Design review: a nanobody against a Bacillaceae LytTr DNA-binding domain-containing protein

A phenylalanine ends the target chain, on a short tail that follows a helix. Tail, helix and a nearby strand form much of the site on this LytTr DNA-binding domain-containing protein from Bacillaceae.

Target sequence: MPVPYEEVMFLEAHNRKTWVQSERGTGTHKFTLSEVEFHLPEEMFLRCHRSYIINVNYIVEIQPDSHSTFLLVMKDGTKIPVSQTYASQFRRILSF

Starting nanobody (VHH): EVQLVESGGGLVQPGGSLRLSCAASGVTGRIAQMGWFRQAPGKGREFVATHLSLRSGGRTNYADSVKGRFTISRDNAGNSVYLQMNSLRAEDTAVYYCLFFVFPDNDPDGGEYYWGQGTQVTVSS

Folding the sequences together gives this model.
Amino acid sequence: MPVPYEEVMFLEAHNRKTWVQSERGTGTHKFTLSEVEFHLPEEMFLRCHRSYIINVNYIVEIQPDSHSTFLLVMKDGTKIPVSQTYASQFRRILSF
Amino acid sequence: EVQLVESGGGLVQPGGSLRLSCAASGVTGRIAQMGWFRQAPGKGREFVATHLSLRSGGRTNYADSVKGRFTISRDNAGNSVYLQMNSLRAEDTAVYYCLFFVFPDNDPDGGEYYWGQGTQVTVSS
């Protein structure tokens, strides 16, 4: 992936593709989220949903959600769900 | 158990300043986000400001209508959040509510929002 990690906002699994949303625009990745996750810096990226990996540096707000545990609002305004399966991993990035 | 109490509201002239405070009691967990919403008469609650506490640093977010005039901050030693409101306008008149997003120690998978009871801010000449 030629886009620097710092510019990636999130990755999404949709229509059997891995989409990469970055400051430069939308791209694709040939590997699945599970495969890509293994190689991403864990201090920068977090799996928050079976369909999403987010860059923690692009989170601006948390909101409640009736369909998931909560939503992450990204810098571009995109709202990304955090599912119950992944919610405990989210605590890793919170301040102590 | 968790209770949030706002203070610092009042009557002020246009162009004036107020500082709101919100203190939490009964918190047994991590406060990931603290924020302020407001509700003017006949309107729904609207977002004002938030402070999100991540290990990588704090993140603030503001409604466009208050940017440059309002500043959110938090007490690192306690469970309190503040809203410094400068250059107040008549349209800022509302009941202001604080809002905490907490991850309880006994339920690490779920976050919960807690609301305060509100404090009135009135901007009038």
């Amino acid at each position: 992936m030629p886009v620097p990690y710092e510019e990636v906002m999130f990755l999404e699994a949709h229509n059997r593709k891995t989409w990469v949303q970055s400051e430069r625009g939308t791209g694709t990745h040939k590997f699945t989220l599970s495969e890509v996750e293994f190689h991403l810096p864990e201090e920068m990226f977090l799996r928050c949903h079976r369909s999403y990996i987010i860059n923690v540096n692009y989170i601006v707000e948390i909101q409640p959600d009736s369909h998931s545990t909560f939503l992450l609002v990204m810098k571009d305004g995109t709202k990304i769900p955090v599912s119950q399966t992944y919610a405990s991993q989210f605590r890793r990035i919170l301040s102590f | 158990e968790v209770q949030l109490v706002e203070s610092g509201g009042g009557l002020v002239q246009p162009g004036g300043s107020l500082r709101l405070s919100c203190a939490a009691s009964g918190v047994t967990g991590r406060i990931a986000q603290m924020g302020w919403f407001r509700q003017a008469p006949g309107k729904g609650r609207e977002f004002v400001a938030t402070h999100l506490s991540l290990r990588s640093g704090g993140r603030t977010n503001y409604a466009d209508s208050v940017k440059g005039r309002f500043t959110i901050s938090r007490d690192n030693a306690g469970n309190s959040v503040y809203l410094q409101m400068n250059s107040l306008r008549a349209e800022d008149t509302a009941v202001y509510y604080c809002l905490f997003f907490v991850f309880p120690d006994n339920d690490p998978d779920g976050g919960e929002y807690y609301w305060g009871q509100g404090t009135q801010v009135t901007v009038s000449s």

Numbering runs sequentially along each chain and follows no antibody scheme. All structures and binding effects here are computed, not measured, and may be mistaken. Each candidate is made from, and compared with, the baseline, the best design up to that point.

Candidate 1. F101H changes a CDR3 phenylalanine that rests against the target's Ile62 and Phe70. Predicted verdict: a large loss. The variant cannot be placed reliably on the target. Histidine is smaller and more polar, and probably a poor partner for these two hydrophobic side chains.

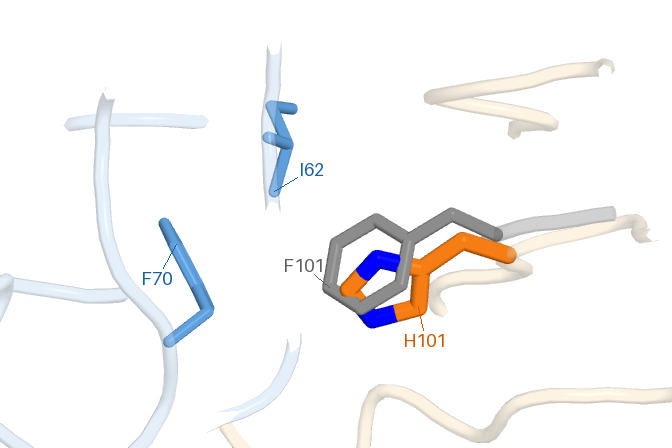
F101H laid onto the earlier pose, with the old side chain gray, the new one orange, and target Ile62 and Phe70 blue. Only one of the repeated predictions is pictured each time, with dashes for its possible hydrogen bonds; only those that persist from model to model count as bonds in the text.

Candidate 2. A32E replaces a CDR1 alanine in contact with target Leu94. The result is likely a far poorer binder than the baseline. No dependable binding geometry emerges, plausibly because a long, charged side chain does not fit where a methyl group met leucine.

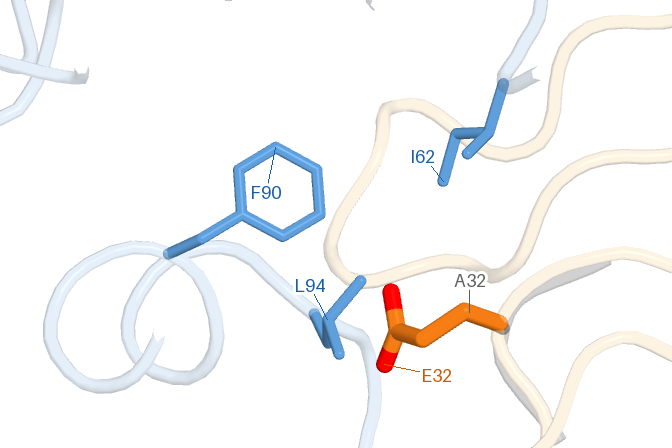
A32E laid onto the earlier pose, with target Ile62, Phe90 and Leu94.

Candidate 3. Q33H alters a CDR1 glutamine that lies against target Glu61 and Ile62 and hydrogen-bonds to the Ile62 backbone. Predicted binding comes out much weaker than for the baseline. The complex is too uncertain to read, but a rigid ring may sit badly against this strand.

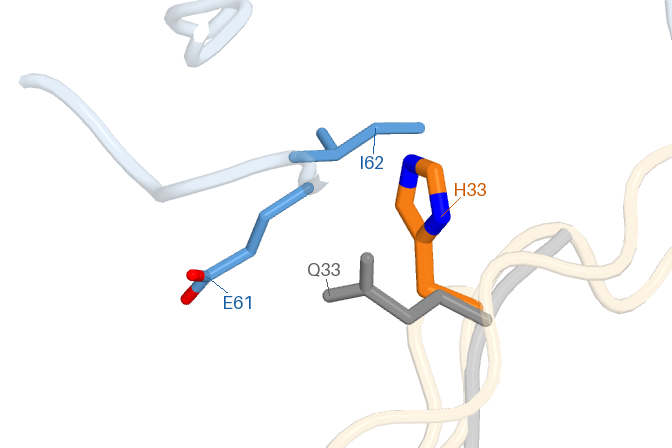
Q33H laid onto the earlier pose, beside target Glu61 and Ile62.

Candidate 4. D105G removes a CDR3 aspartate that has no consistent contact with the target. Computed verdict: a loss. Glycine makes none either, and the backbone hydrogen bond between binder Ser53 and target Ser95 disappears. Local contacts do not explain this, though glycine may loosen the loop.

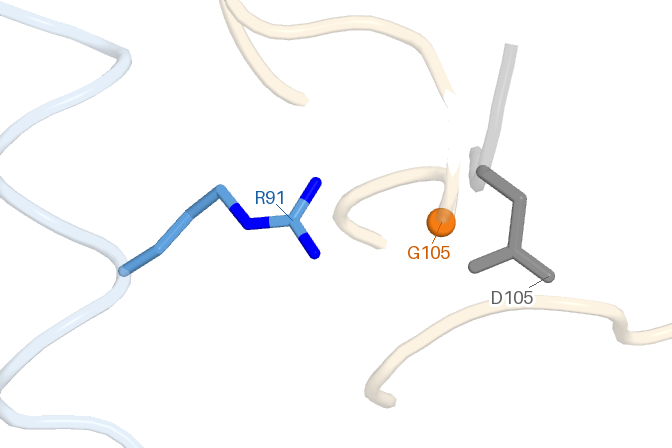
D105G, shown with target Arg91.

Candidate 5. L52Y puts tyrosine in place of a CDR2 leucine nestled against target Ile59 and Ile62. This likely makes a much poorer binder than the baseline. Its position on the target is unresolved. The larger, hydroxyl-bearing ring may crowd a surface that suits leucine.

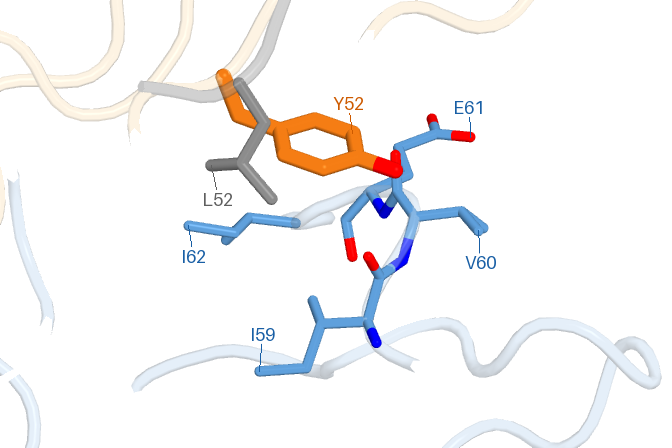
L52Y laid onto the earlier pose, with target Ile59 through Ile62.

Candidate 6. R59D/G111R changes CDR2 Arg59, which grazes target Val56 and Asn57, and CDR3 Gly111, which brushes target Phe70. With the pair, modelled binding comes out far weaker. No trustworthy arrangement is found. The charge reversal, the bulk added in place of glycine, or both could be responsible.

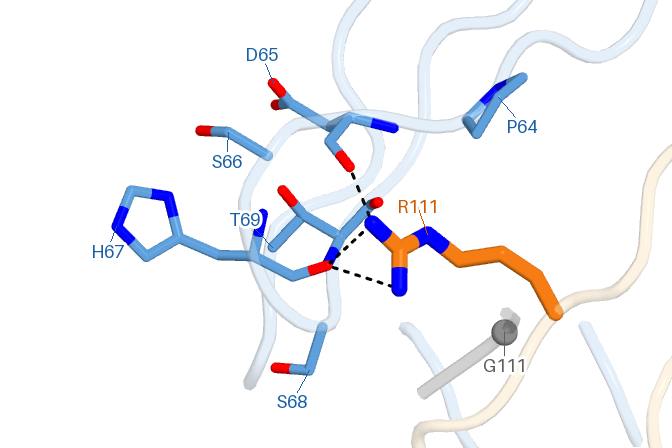
G111R, with the target stretch from Pro64 to Thr69.

Candidate 7. R59V changes only that CDR2 arginine, at the fringe of target Val56 and Asn57. Predicted verdict: neutral. Valine settles against target Asn57, and binder Leu52 picks up target Leu94. The arginine's charge seems dispensable here, but the mutation is not kept.

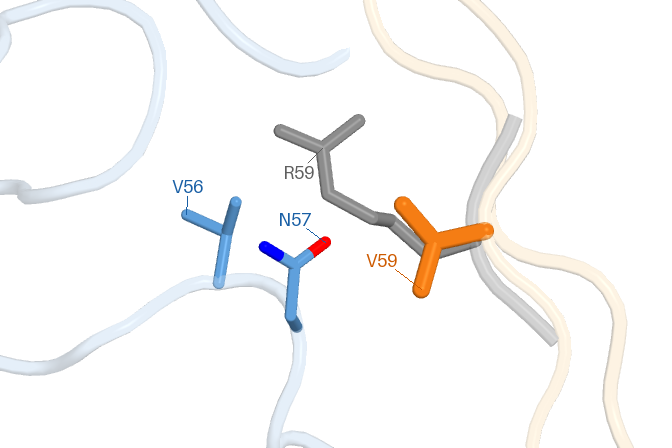
R59V near target Val56 and Asn57, with the old binder laid onto the new pose.

Candidate 8. P104D replaces a CDR3 proline that does not consistently reach the target. The variant is likely a far poorer binder than the baseline. It has no well-defined placement, and direct contacts offer no explanation. Proline may hold the loop in a shape that presents the neighbouring Phe103.

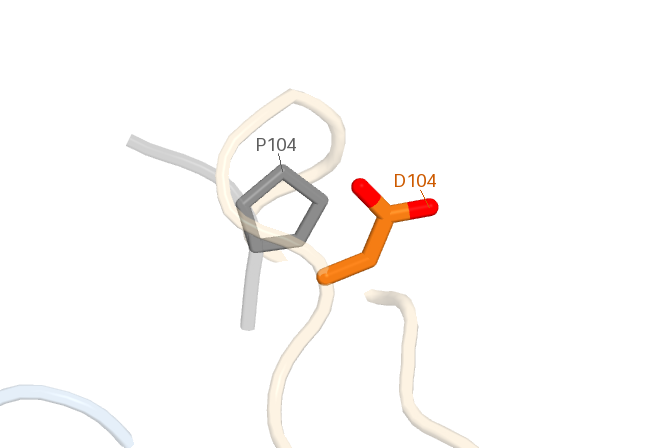
P104D, with no target residue near enough to be drawn.

Candidate 9. F103Q exchanges the CDR3 ring that meets target Phe70, Arg91 and Leu94 for an amide. Predicted binding comes out much weaker than for the baseline. The model settles on no reliable complex. Glutamine probably cannot replace a broad nonpolar surface bridging strand, helix and tail.

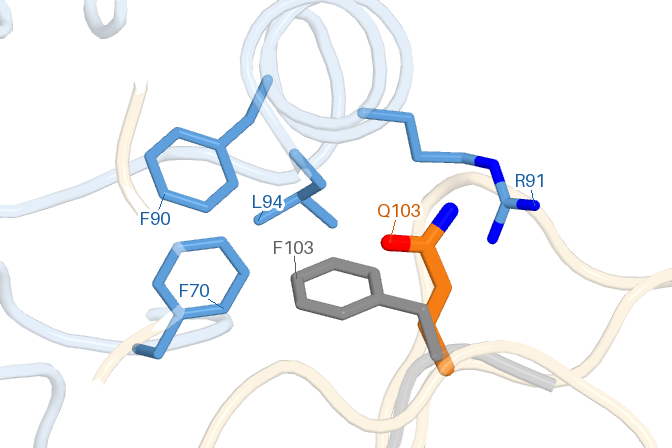
F103Q laid onto the earlier pose, among target Phe70, Phe90, Arg91 and Leu94.

Candidate 10. S56K/R59Y changes two CDR2 residues: Ser56, which lacks a regular target partner, and Arg59, which skims target Val56 and Asn57. Computed verdict: a loss. Lysine finds no partner, tyrosine leans on target Asn57, and binder Ser53 gains contact with target Phe96. These contacts do not account for the decline, and neither mutation can be singled out.

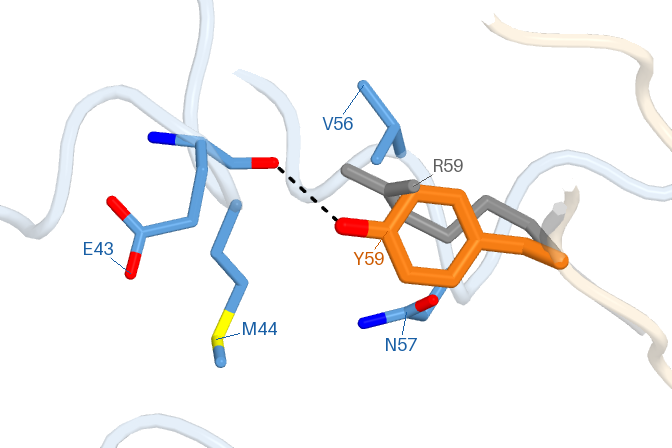
R59Y with target Glu43, Met44, Val56 and Asn57, the old binder laid onto the new pose.

Candidate 11. S53R/R55I also falls in CDR2. Ser53 shares a backbone hydrogen bond with target Ser95. Arg55 shares one with target Ile93, bonds to the Arg92 backbone, and lies against Ile93 and Phe96. The pair likely gives a poorer binder than the baseline. Both backbone pairings survive, and Arg53 adds a bond to the target's Phe96 backbone. Ile55 touches target Ile93 and Leu94 but gives up Arg92 and Phe96. Binder Arg30, Leu52 and Ser56 gain contacts with target Arg91, Val60 and Asn57 respectively, apparently without compensating.

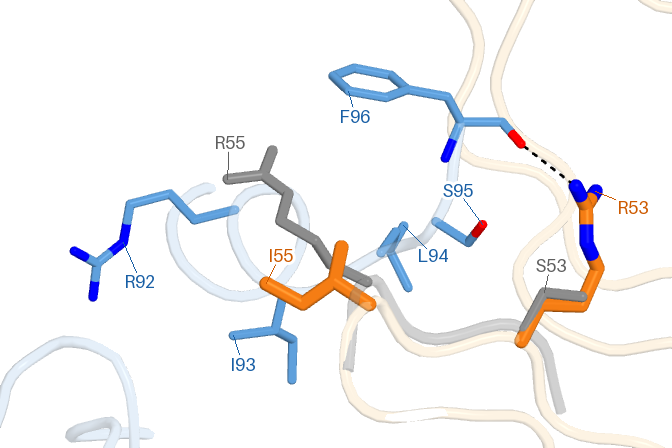
S53R/R55I along target Arg92 through Phe96.

Candidate 12. R55I alone replaces the arginine that engages target Arg92, Ile93 and Phe96. Modelled binding comes out weaker than for the baseline. Isoleucine retains only the Ile93 interactions, while binder Arg59 gains packing and a hydrogen bond at target Asn57. This mutation thus suffices for a decline, probably because isoleucine's side chain cannot donate a hydrogen bond to the backbone at the helix end.

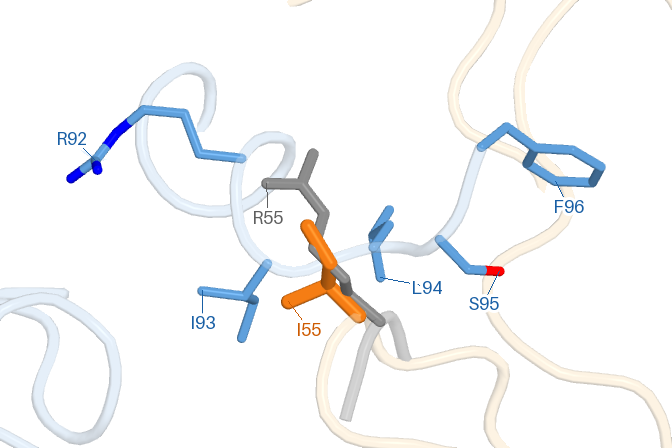
R55I along target Arg92 through Phe96.

Candidate 13. Q33L replaces the CDR1 glutamine that contacts target Glu61 and Ile62 and bonds to the latter's backbone. Predicted verdict: a gain, and this becomes the baseline. Leucine keeps both packing contacts without the hydrogen bond. Binder Thr50 and Asn61 now bond to the backbones of target Val60 and Ile59 respectively. An aliphatic side chain may seat the strand better, allowing these bonds to form nearby.

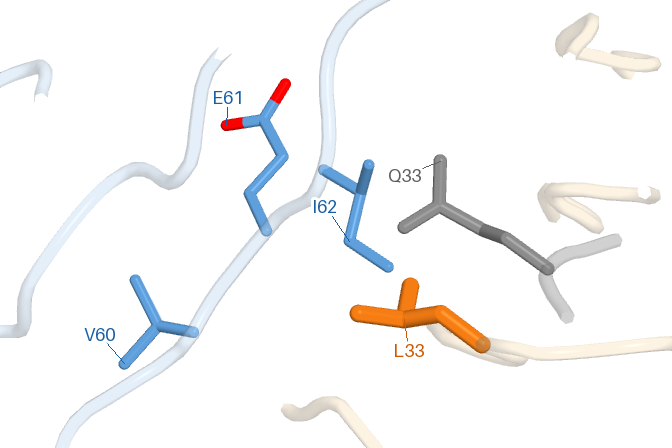
Q33L beside target Val60, Glu61 and Ile62.

Candidate 14. R55K changes the CDR2 arginine, which in this baseline bonds to the backbones of target Arg92 and Ile93 and touches Ile93 and Leu94. The variant is likely a better binder, and the mutation is carried forward with Q33L. Lysine preserves those interactions and adds target Phe96, while binder Phe101 gains target Gln63. Together with the isoleucine result, this suggests that the helix end, where backbone carbonyls are exposed, favors a positive hydrogen-bond donor. The slimmer lysine may fit more easily.

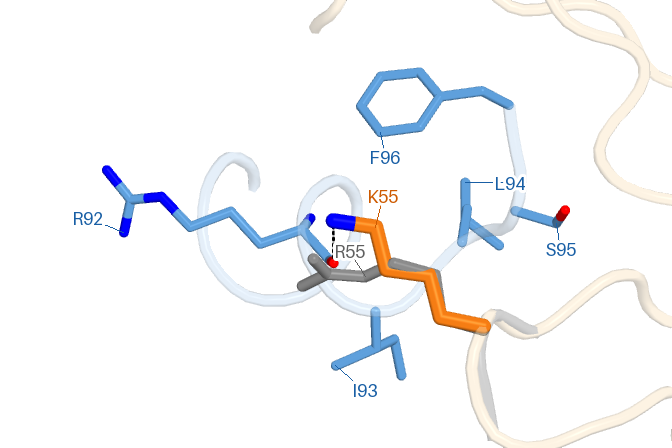
R55K with target Arg92 through Phe96.

Candidate 15. L33F/P104L replaces the CDR1 leucine lying on target Glu61 and Ile62, and the CDR3 proline that has no lasting target contact. Predicted binding comes out far weaker than for the baseline. Phe33 additionally reaches target Val60, and Leu104 grazes target Arg91. Binder Arg59 gains target Asn57, while binder Lys55 loses target Phe96. Either mutation could be responsible, since a ring at 33 and a replacement for Pro104 each fared badly before.

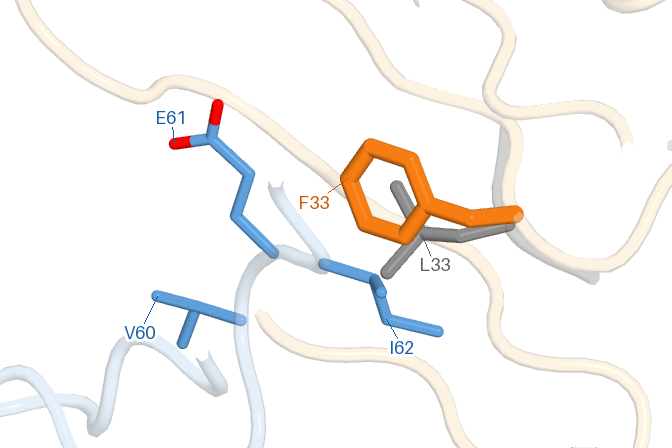
L33F beside target Val60, Glu61 and Ile62.

Candidate 16. S53R/Y113E changes CDR2 Ser53, backbone-paired with target Ser95, and CDR3 Tyr113, now resting on target Gln63 and Pro64. Computed verdict: a gain, and both mutations join the baseline. Arg53 keeps the backbone bond. Glu113 retains only the Pro64 contact and sits near target Glu61, a normally unfavorable meeting of like charges. Binder Arg59 gains target Asn57, and binder Lys55 loses target Phe96. The contacts leave the improvement unexplained, and neither mutation can take the credit alone.

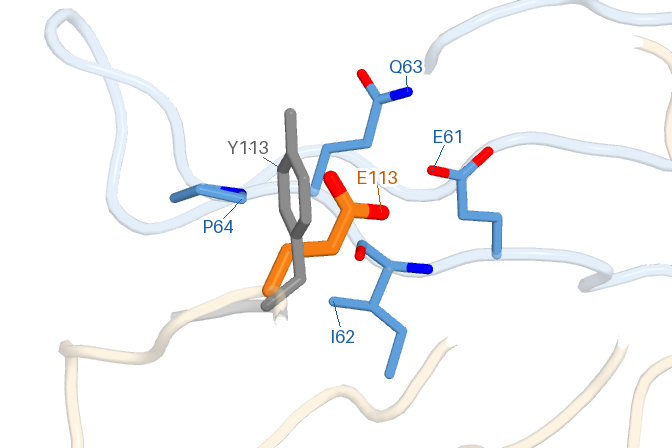
Y113E with target Glu61 through Pro64.

Candidate 17. F103E replaces the CDR3 ring now surrounded by target Phe70, Phe90, Leu94 and Phe96. This likely gives a much poorer binder than the baseline. No credible docking emerges. As with glutamine, the probable cause is a polar group in a hydrophobic cluster, here with the added cost of burying a charge.

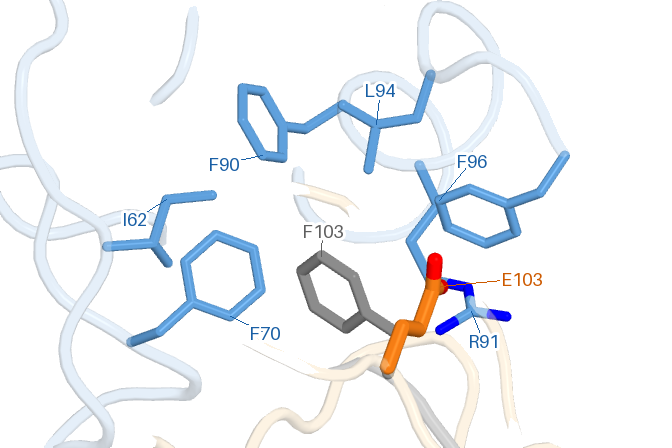
F103E laid onto the earlier pose, among target residues including Phe70, Phe90, Leu94 and Phe96.

Candidate 18. F101Y adds a hydroxyl to the CDR3 ring lying along target Ile62, Gln63 and Pro64. Predicted binding comes out about equal to the baseline, which stays unchanged. Tyrosine keeps the same partners. Given the histidine result, the six-membered ring seems to be what matters, with room for a hydroxyl at its tip.

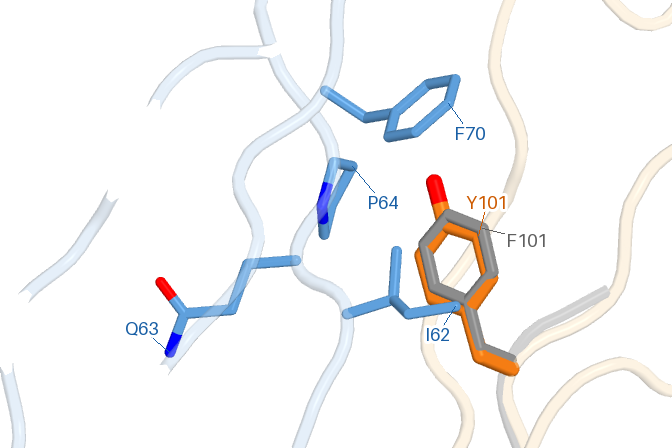
F101Y with target Ile62, Gln63, Pro64 and Phe70.

Candidate 19. P108V replaces a CDR3 proline that touches target Arg91. Predicted verdict: neutral, so proline stays. Valine makes no persistent contact with the target, which suggests that this interaction contributes little.

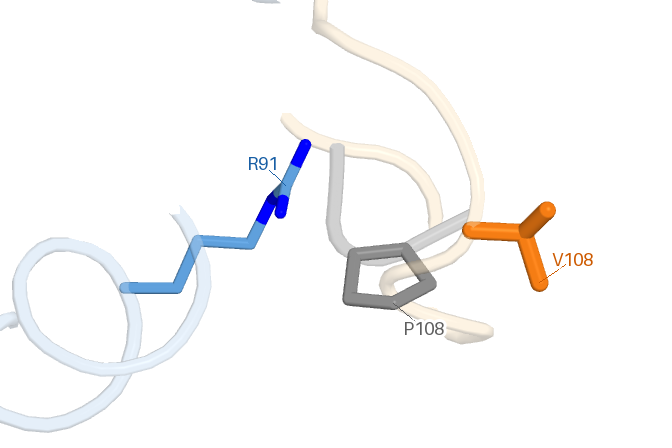
P108V, shown with target Arg91.

The best design overall is candidate 16, which carries Q33L/S53R/R55K/Y113E and is predicted to bind far better than the start.

Final sequence: EVQLVESGGGLVQPGGSLRLSCAASGVTGRIALMGWFRQAPGKGREFVATHLRLKSGGRTNYADSVKGRFTISRDNAGNSVYLQMNSLRAEDTAVYYCLFFVFPDNDPDGGEEYWGQGTQVTVSS

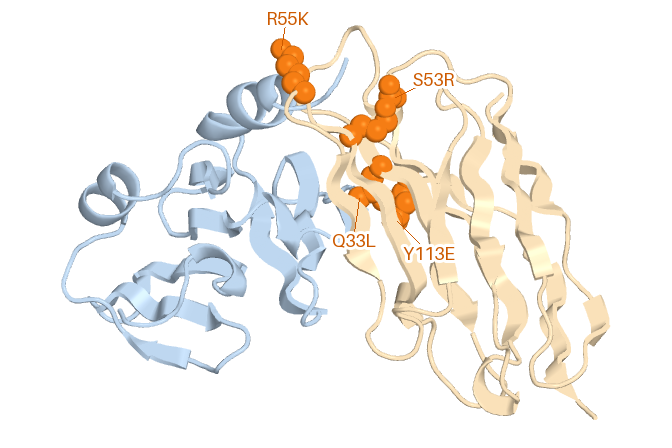
The whole final complex, with the target pale blue, the binder pale orange, and side chains that differ from the start as orange spheres.

The final interface is modelled with confidence and extends into the nanobody framework. Binder Phe37 meets target Glu61, binder Phe47 meets target Val60, and binder Asp64 forms a salt bridge with target Lys75. None of these contacts is probed by mutation.

Above all, the predictions favor well-fitted hydrophobic side chains. Binder Phe103 suits the cluster of target Phe70, Phe90, Leu94 and Phe96, and phenylalanine or tyrosine at binder position 101 suits the target strand from Ile62 to Pro64. Leucine is the preferred residue among those tried at binder positions 33 and 52, facing target Ile59 to Ile62, as is alanine at 32, facing target Leu94.

The favored polar contacts go mostly to the target's backbone. CDR2 pairs with target Ile93 and Ser95, and a positive donor at binder position 55, lysine ahead of arginine, reaches the backbone of target Arg92. Binder Arg53 and Glu113 are supported only as a pair, while positions 59 and 108 each tolerate valine.

On the binder, the predictions argue against glutamine or glutamate at 103, histidine at 101 or 33, glutamate at 32, tyrosine at 52 and isoleucine at 55. They also favor keeping Pro104 and Asp105, which may shape CDR3 even without a regular partner on the target.